Q: The starting design is a nanobody against a bacterial PglD N-terminal domain-containing protein.

Target: MNKINIVICGISDAAEIFYLATIESGLIVAGVVDDSMAGKKWLNFPVNEVASLKDNTKYDFIIIGDIDNCYELAKQLSDLSISDDMYQVCTGLTD

Nanobody: QVQLQESGGGLVQPGGSLRLSCAASGTFRSSPLVGWYRQAPGKERELVASILGNRLTNYAESVEGRFTISRDNVKNTLYLQMNSLKPEDTAMYYCRDFVADSWGQGTQVTVSS

The two are predicted to dock like this:
Amino acid sequence: MNKINIVICGISDAAEIFYLATIESGLIVAGVVDDSMAGKKWLNFPVNEVASLKDNTKYDFIIIGDIDNCYELAKQLSDLSISDDMYQVCTGLTD
Amino acid sequence: QVQLQESGGGLVQPGGSLRLSCAASGTFRSSPLVGWYRQAPGKERELVASILGNRLTNYAESVEGRFTISRDNVKNTLYLQMNSLKPEDTAMYYCRDFVADSWGQGTQVTVSS
């Protein structure tokens, strides 16, 4: 089965909403990254550093789950040379 | 609340095609995850297709290769192109915004000779 694998980048109160939306839409959460939570667990996922996305390419797309820091996280992904088409900034539902 | 309204359903012969539309107000342009469900009489509602952003699509095995999900953020509209329709595709079709957890009222598709 060729499933679409999603990484959630950035843990916040909104990240759980994006996790549930991902699962209910038939997609797979393959990992979670967040520098402040690295080394801990979130929703039974081990949390890795954001930079790990450069070396671990077993994902198809990144959802930025921390609304308050979404632009900084997007810049961090861009600094890792991750293409702009690999992530969606979830800045609330106003734009 | 996100308001969703489906259209485009109807009666079609086997092998025919239909294009469903889902018009949204409010947050549809910014929502990362939207999709289509269907419910046939006496069956549970099932996911038909979903789209993440404008590019990553997921399909139920029963419709893959025949149905195409797409969206137009300028028109704030979600589409489902249904080709090579079969009688088992007969169902009420619903659009959903997964983040807002909002549903449309549904549009009936009937595939009958």

How does it sit?

A: Every structure and binding effect here is computed rather than measured. Numbering is sequential along each chain.

The nanobody's CDR2 loop lays Leu52 and Leu56 on a hydrophobic patch formed by target Ile4, Ile6, Leu27, Phe61 and Ile63. In CDR3, Arg96, Phe98 and Val99 meet the target helix bearing Phe18, Ala21, Glu24 and Ser25. Binder Tyr37, Ser50, Arg55 and Asn58 hydrogen-bond to the target's backbone.

Q: Binder Ser30 touches target Asp95, and Leu56 touches target Ile4 and Phe61. Would leucine in place of Ser30, with isoleucine in place of Leu56, mature affinity?

A: Yes, predicted affinity improves, making this the current lead. Leu30 has no stable contact, while Ile56 keeps both partners. Binder Pro32 gains target Gln88, and binder Glu61 leaves target Met1. Isoleucine may fit the patch better, though this variant cannot separate the mutations.

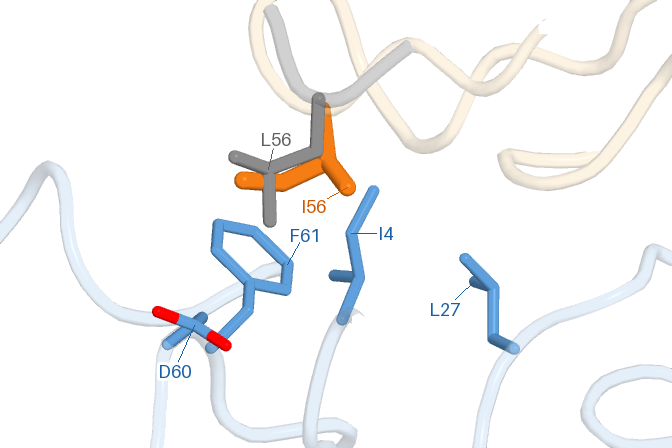
Isoleucine (orange) in place of Leu56 (gray), with target Ile4, Leu27, Asp60 and Phe61 (blue). Throughout, dashed lines are the polar contacts of just the one model drawn; the discussion ignores those that don't recur across predictions.

Q: Phe28 grazes target Thr94. How does glutamate in place of Phe28 affect complex formation?

A: It is predicted to be unaffected, so the lead stays. Glu28 finds no lasting partner, suggesting a peripheral position.

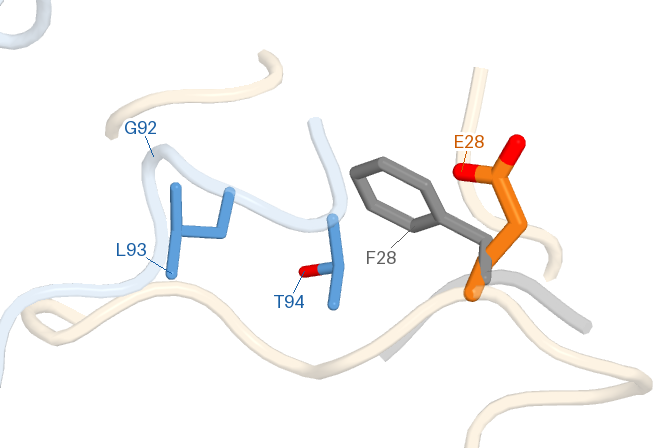
Glutamate in place of Phe28, with target Gly92, Leu93 and Thr94.

Q: Tyr59 brushes target Met1. With glutamate in place of Tyr59, does binding drop?

A: No, predicted binding holds steady, and the lead stands. The faint contact disappears and probably contributes little.

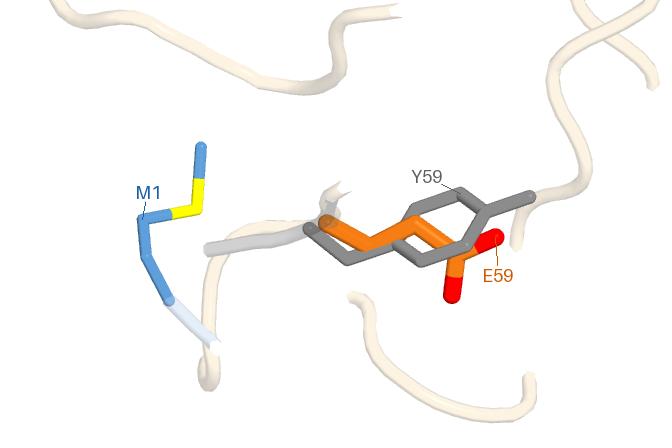
Glutamate in place of Tyr59, with target Met1.

Q: Arg96 forms a salt bridge with target Glu24. Is histidine in place of Arg96 bad news?

A: Yes, it's bad news for predicted binding. Shorter and mostly uncharged, histidine scarcely reaches Glu24. The likely cost is losing the bridge with nothing to compensate.

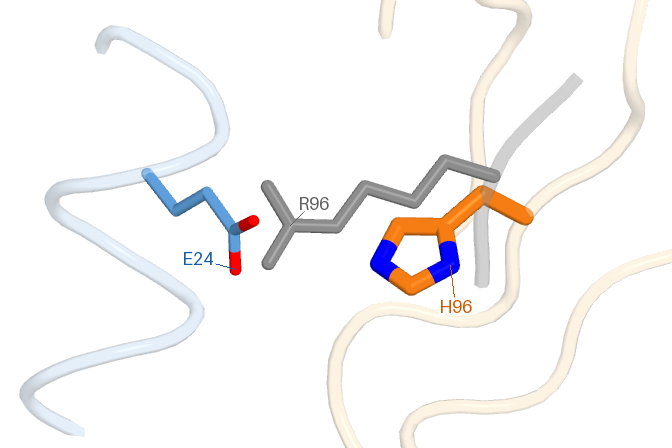
Histidine in place of Arg96, with target Glu24.

Q: Ser50 rests against target Ser25 and bonds to its backbone. Does arginine in place of Ser50, with tyrosine in place of the bridging Arg96, improve recognition?

A: No, modelled recognition is about the same, and neither is kept. Arg50 retains the hydrogen bond, while Tyr96 has no stable contact. The pose shifts: binder Leu33 and Leu47 leave the helix, and CDR1 gains contacts with target Leu27, Phe61 and Gln88. These may offset the missing bridge.

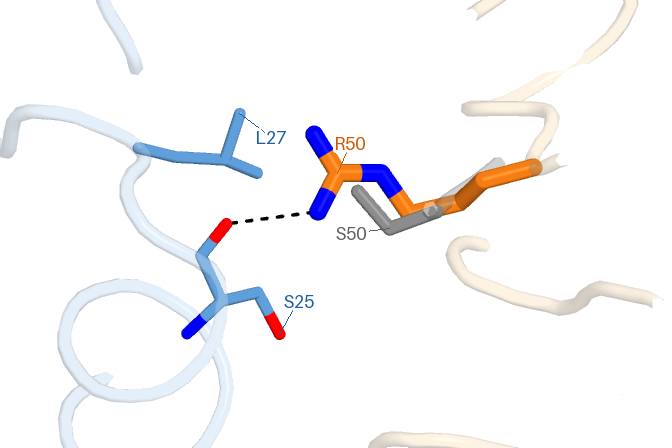
Arginine in place of Ser50, with target Ser25 and Leu27.

Q: Phe28 skims target Thr94, while Leu52 nestles against target Leu27, Phe61 and Ile63. Would serine in place of Phe28 and isoleucine in place of Leu52 mature affinity?

A: No, predicted affinity erodes sharply. Ser28 has no steady partner, and Ile52 trades target Ile63 for Ile6, although binder Arg55 gains a salt bridge to target Asp85. Since position 28 tolerates glutamate, the altered branching at 52 is the likelier cause.

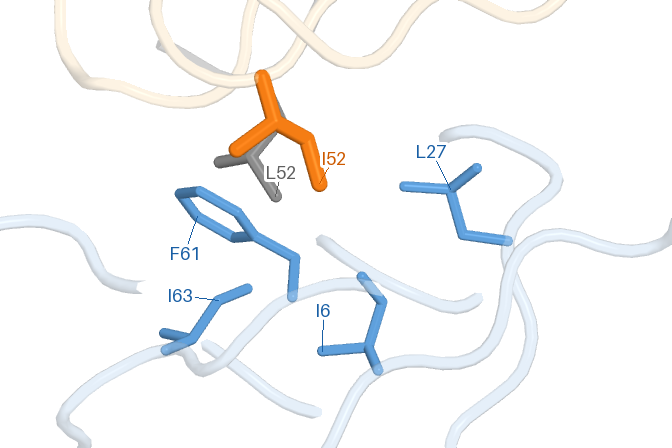
Isoleucine in place of Leu52, with target Ile6, Leu27, Phe61 and Ile63.

Q: Arg29 just reaches target Gly92, and Thr57 just reaches target Ile4. What do isoleucine in place of Arg29 and arginine in place of Thr57 do to complex formation?

A: It is predicted to be favoured, and this becomes the current lead. Both contacts remain marginal, so they don't explain the gain.

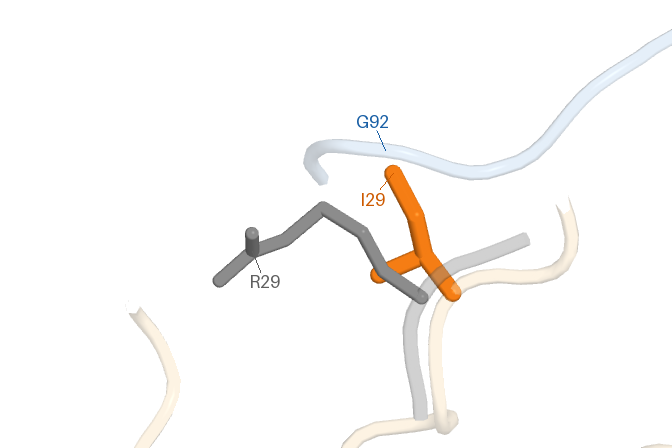
Isoleucine in place of Arg29, with target Gly92.

Q: Phe98 covers target Ala21, Glu24 and Ser25, and Val99 meets target Phe18. With leucine in place of Phe98 and asparagine in place of Val99, does binding drop?

A: Yes, predicted binding drops steeply. Leu98 keeps only Ala21, while Asn99 still meets Phe18. The pose shifts, separating binder Ser50 from target Ser25 and binder Leu52 from target Leu27. A smaller, more polar pair probably braces the helix less well.

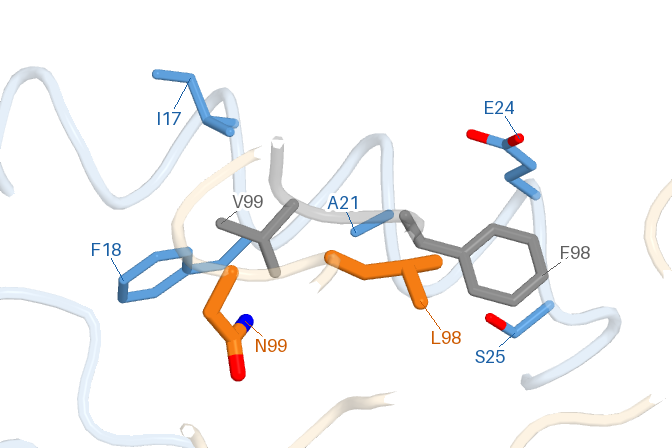
Leucine in place of Phe98 and asparagine in place of Val99, with target Phe18, Ala21, Glu24 and Ser25.

Q: Ile29 grazes target Gly92, and Gly53 grazes target Gln88. Are valine in place of Ile29 and aspartate in place of Gly53 bad news?

A: Neither good nor bad, by prediction, so the lead stays. Val29 has no stable contact, Asp53 only brushes target Phe61, Tyr87, Gln88 and Val89, and binder Pro32 loses Gln88. Neither mutated site seems to bear much load.

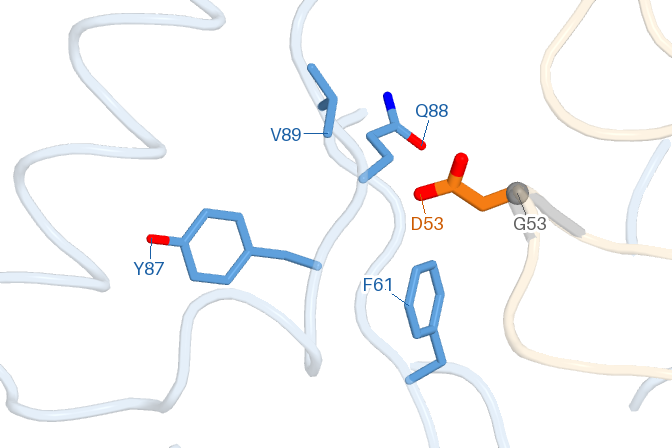
Aspartate in place of Gly53, with target Phe61, Tyr87, Gln88 and Val89.

Q: Arg57 lightly touches target Ile4. Does proline in place of Arg57 improve recognition?

A: No, predicted recognition worsens greatly, and no reliable pose emerges. Proline restricts the backbone and removes its amide hydrogen, which may distort the segment carrying binder Ile56 and Asn58.

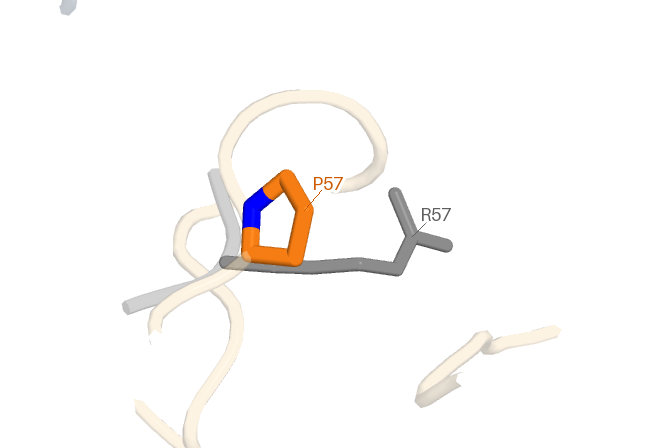
Proline in place of Arg57, with no target residue near enough to draw.

Q: Leu52 contacts target Ile6, Leu27, Phe61 and Ile63. Asn58 touches target Ile4 and Leu27 and bonds to the backbone of Ser25 and Gly26. Would arginine in place of Leu52 and glutamate in place of Asn58 mature affinity?

A: No, predicted affinity erodes severely. The binder cannot be placed with confidence, plausibly because burying charges against a hydrophobic patch is costly.

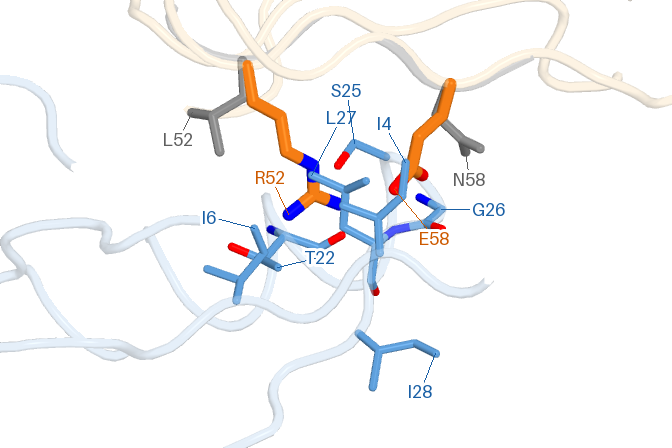
Arginine in place of Leu52 and glutamate in place of Asn58, overlaid on the earlier pose, with target Ile4, Ile6, Ser25, Gly26 and Leu27.

Q: Pro32 leans on target Gln88, and Phe98 on target Ala21, Glu24 and Ser25. How do tyrosine in place of Pro32 and tyrosine in place of Phe98 affect complex formation?

A: It is predicted to be strongly disfavoured. Tyr32 reaches target Phe18, Ile63 and Gln88, and Tyr98 keeps the helix contacts, so the contacts don't explain the loss. Crowding or a buried hydroxyl at either site might.

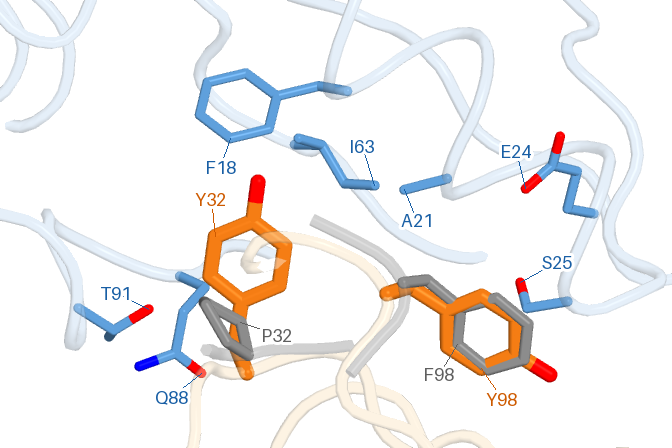
Tyrosines in place of Pro32 and Phe98, with target Phe18, Ala21, Glu24, Ser25, Ile63 and Gln88.

Q: Leu52 spans target Ile6, Leu27, Phe61 and Ile63. With serine in place of Leu52, does binding drop?

A: Yes, computed binding plunges. Ser52 retains only Phe61, and binder Leu33 and Leu47 lose target Ser25, though Leu33 gains target Ile63. Serine appears too small and polar to fill the patch.

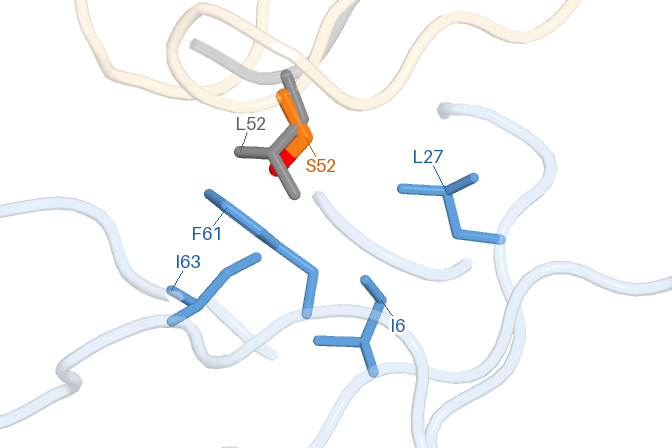
Serine in place of Leu52, with target Ile6, Leu27, Phe61 and Ile63.

Q: Pro32 rests on target Gln88. Is isoleucine in place of Pro32 bad news?

A: No, it's good news for predicted binding, and this becomes the current lead. Ile32 keeps Gln88 and adds target Phe61 and Thr91, while binder Arg55 bonds to the backbone of target Asp85. A medium-sized aliphatic side chain seems to extend the hydrophobic interface.

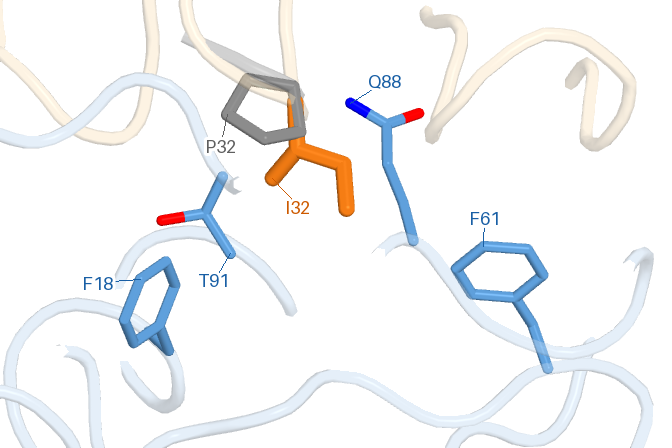
Isoleucine in place of Pro32, with target Phe18, Phe61, Gln88 and Thr91.

Q: Ile32 now has those partners, and Ile56 touches target Ile4, Asp60 and Phe61. Do proline in place of Ile32 and leucine in place of Ile56 improve recognition?

A: No, modelled recognition worsens greatly. Pro32 touches target Gln88 and Leu93, Leu56 keeps the same partners, and binder Arg55 swaps its bond to target Asp60 for a salt bridge with Asp85. The loss seems larger than the earlier gain at 32, suggesting that isoleucine's shape at 56 also matters.

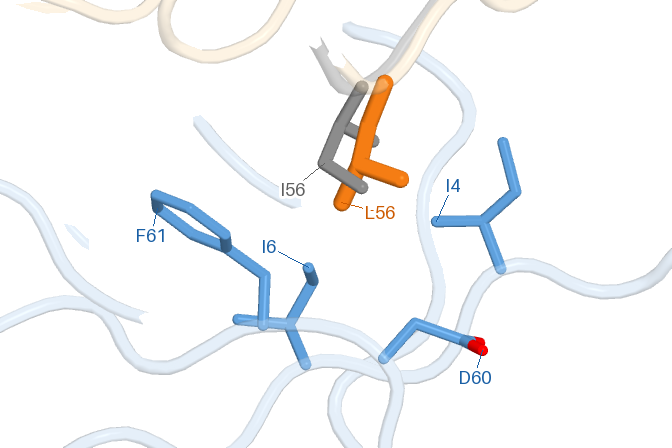
Leucine in place of Ile56, with target Ile4, Ile6, Asp60 and Phe61.

Q: Ser31 skims target Thr91 and Gly92, and Leu52 still fills its hydrophobic patch. Would glycine in place of Ser31 and isoleucine in place of Leu52 mature affinity?

A: No, predicted affinity erodes. Gly31 grazes target Leu93, and Ile52 loses target Ile6. Binder Arg55 and Asn58 lose bonds to target Asp60 and Ser25, though Arg55 gains the Asp85 bridge. Isoleucine again looks a poorer fit at 52, but glycine's flexibility could contribute.

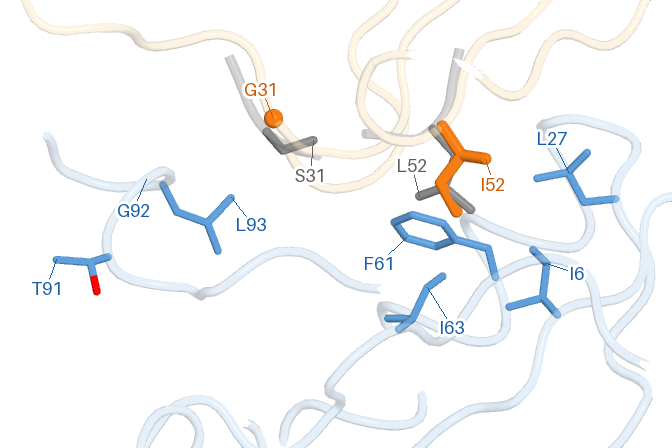
Glycine in place of Ser31 and isoleucine in place of Leu52, with target Ile6, Leu27, Phe61, Ile63 and Leu93.

Q: Ile56 meets target Ile4, Asp60 and Phe61, while Asn58 meets target Ile4, Leu27 and the Ser25 backbone. With valine in place of Ile56 and threonine in place of Asn58, does binding drop?

A: Yes, it is expected to drop. Val56 loses Asp60, Thr58 loses Ile4, and binder Tyr37 loses its bond to target Glu24. The shorter side chains probably pack less snugly.

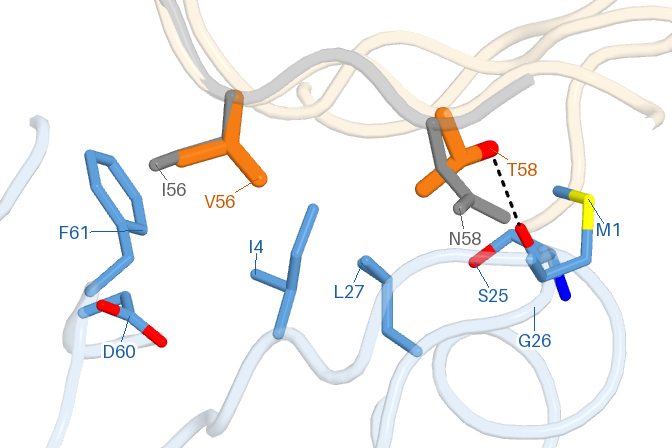
Valine in place of Ile56 and threonine in place of Asn58, with target Ile4, Ser25, Leu27, Asp60 and Phe61.

Q: Which design comes out best?

A: The one carrying Ile29, Leu30, Ile32, Ile56 and Arg57. It is predicted to bind far better than the start, with a confidently modelled interface.

Its sequence: QVQLQESGGGLVQPGGSLRLSCAASGTFILSILVGWYRQAPGKERELVASILGNRIRNYAESVEGRFTISRDNVKNTLYLQMNSLKPEDTAMYYCRDFVADSWGQGTQVTVSS

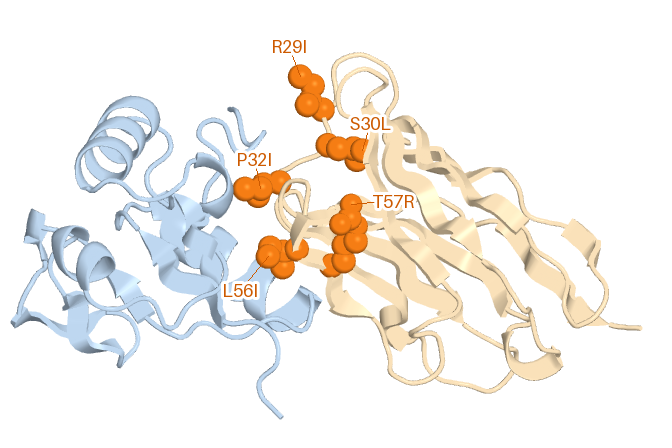
The final complex, with the target pale blue, the binder pale orange and the changed side chains as orange spheres.

Q: What does this target want from a binder?

A: The predictions favour closely fitting aliphatic side chains around target Phe61: leucine at binder position 52 and isoleucine at 32 and, probably, 56. Against the helix, they favour binder Phe98 and Val99, with Arg96 pairing with target Glu24, although a shifted pose can manage without that bridge. Binder Tyr37, Ser50, Arg55 and Asn58 supply hydrogen bonds to the target's backbone. Binder Ile29 and Arg57 help as a pair, while positions 28 and 59 tolerate glutamate.

The predictions argue against serine at 52, proline at 57 and histidine at 96. Even isoleucine at 52 is suspect. They also disfavour several pairs whose members are not separated: charges at 52 and 58, tyrosines at 32 and 98, leucine at 98 with asparagine at 99, and shorter side chains at 56 and 58.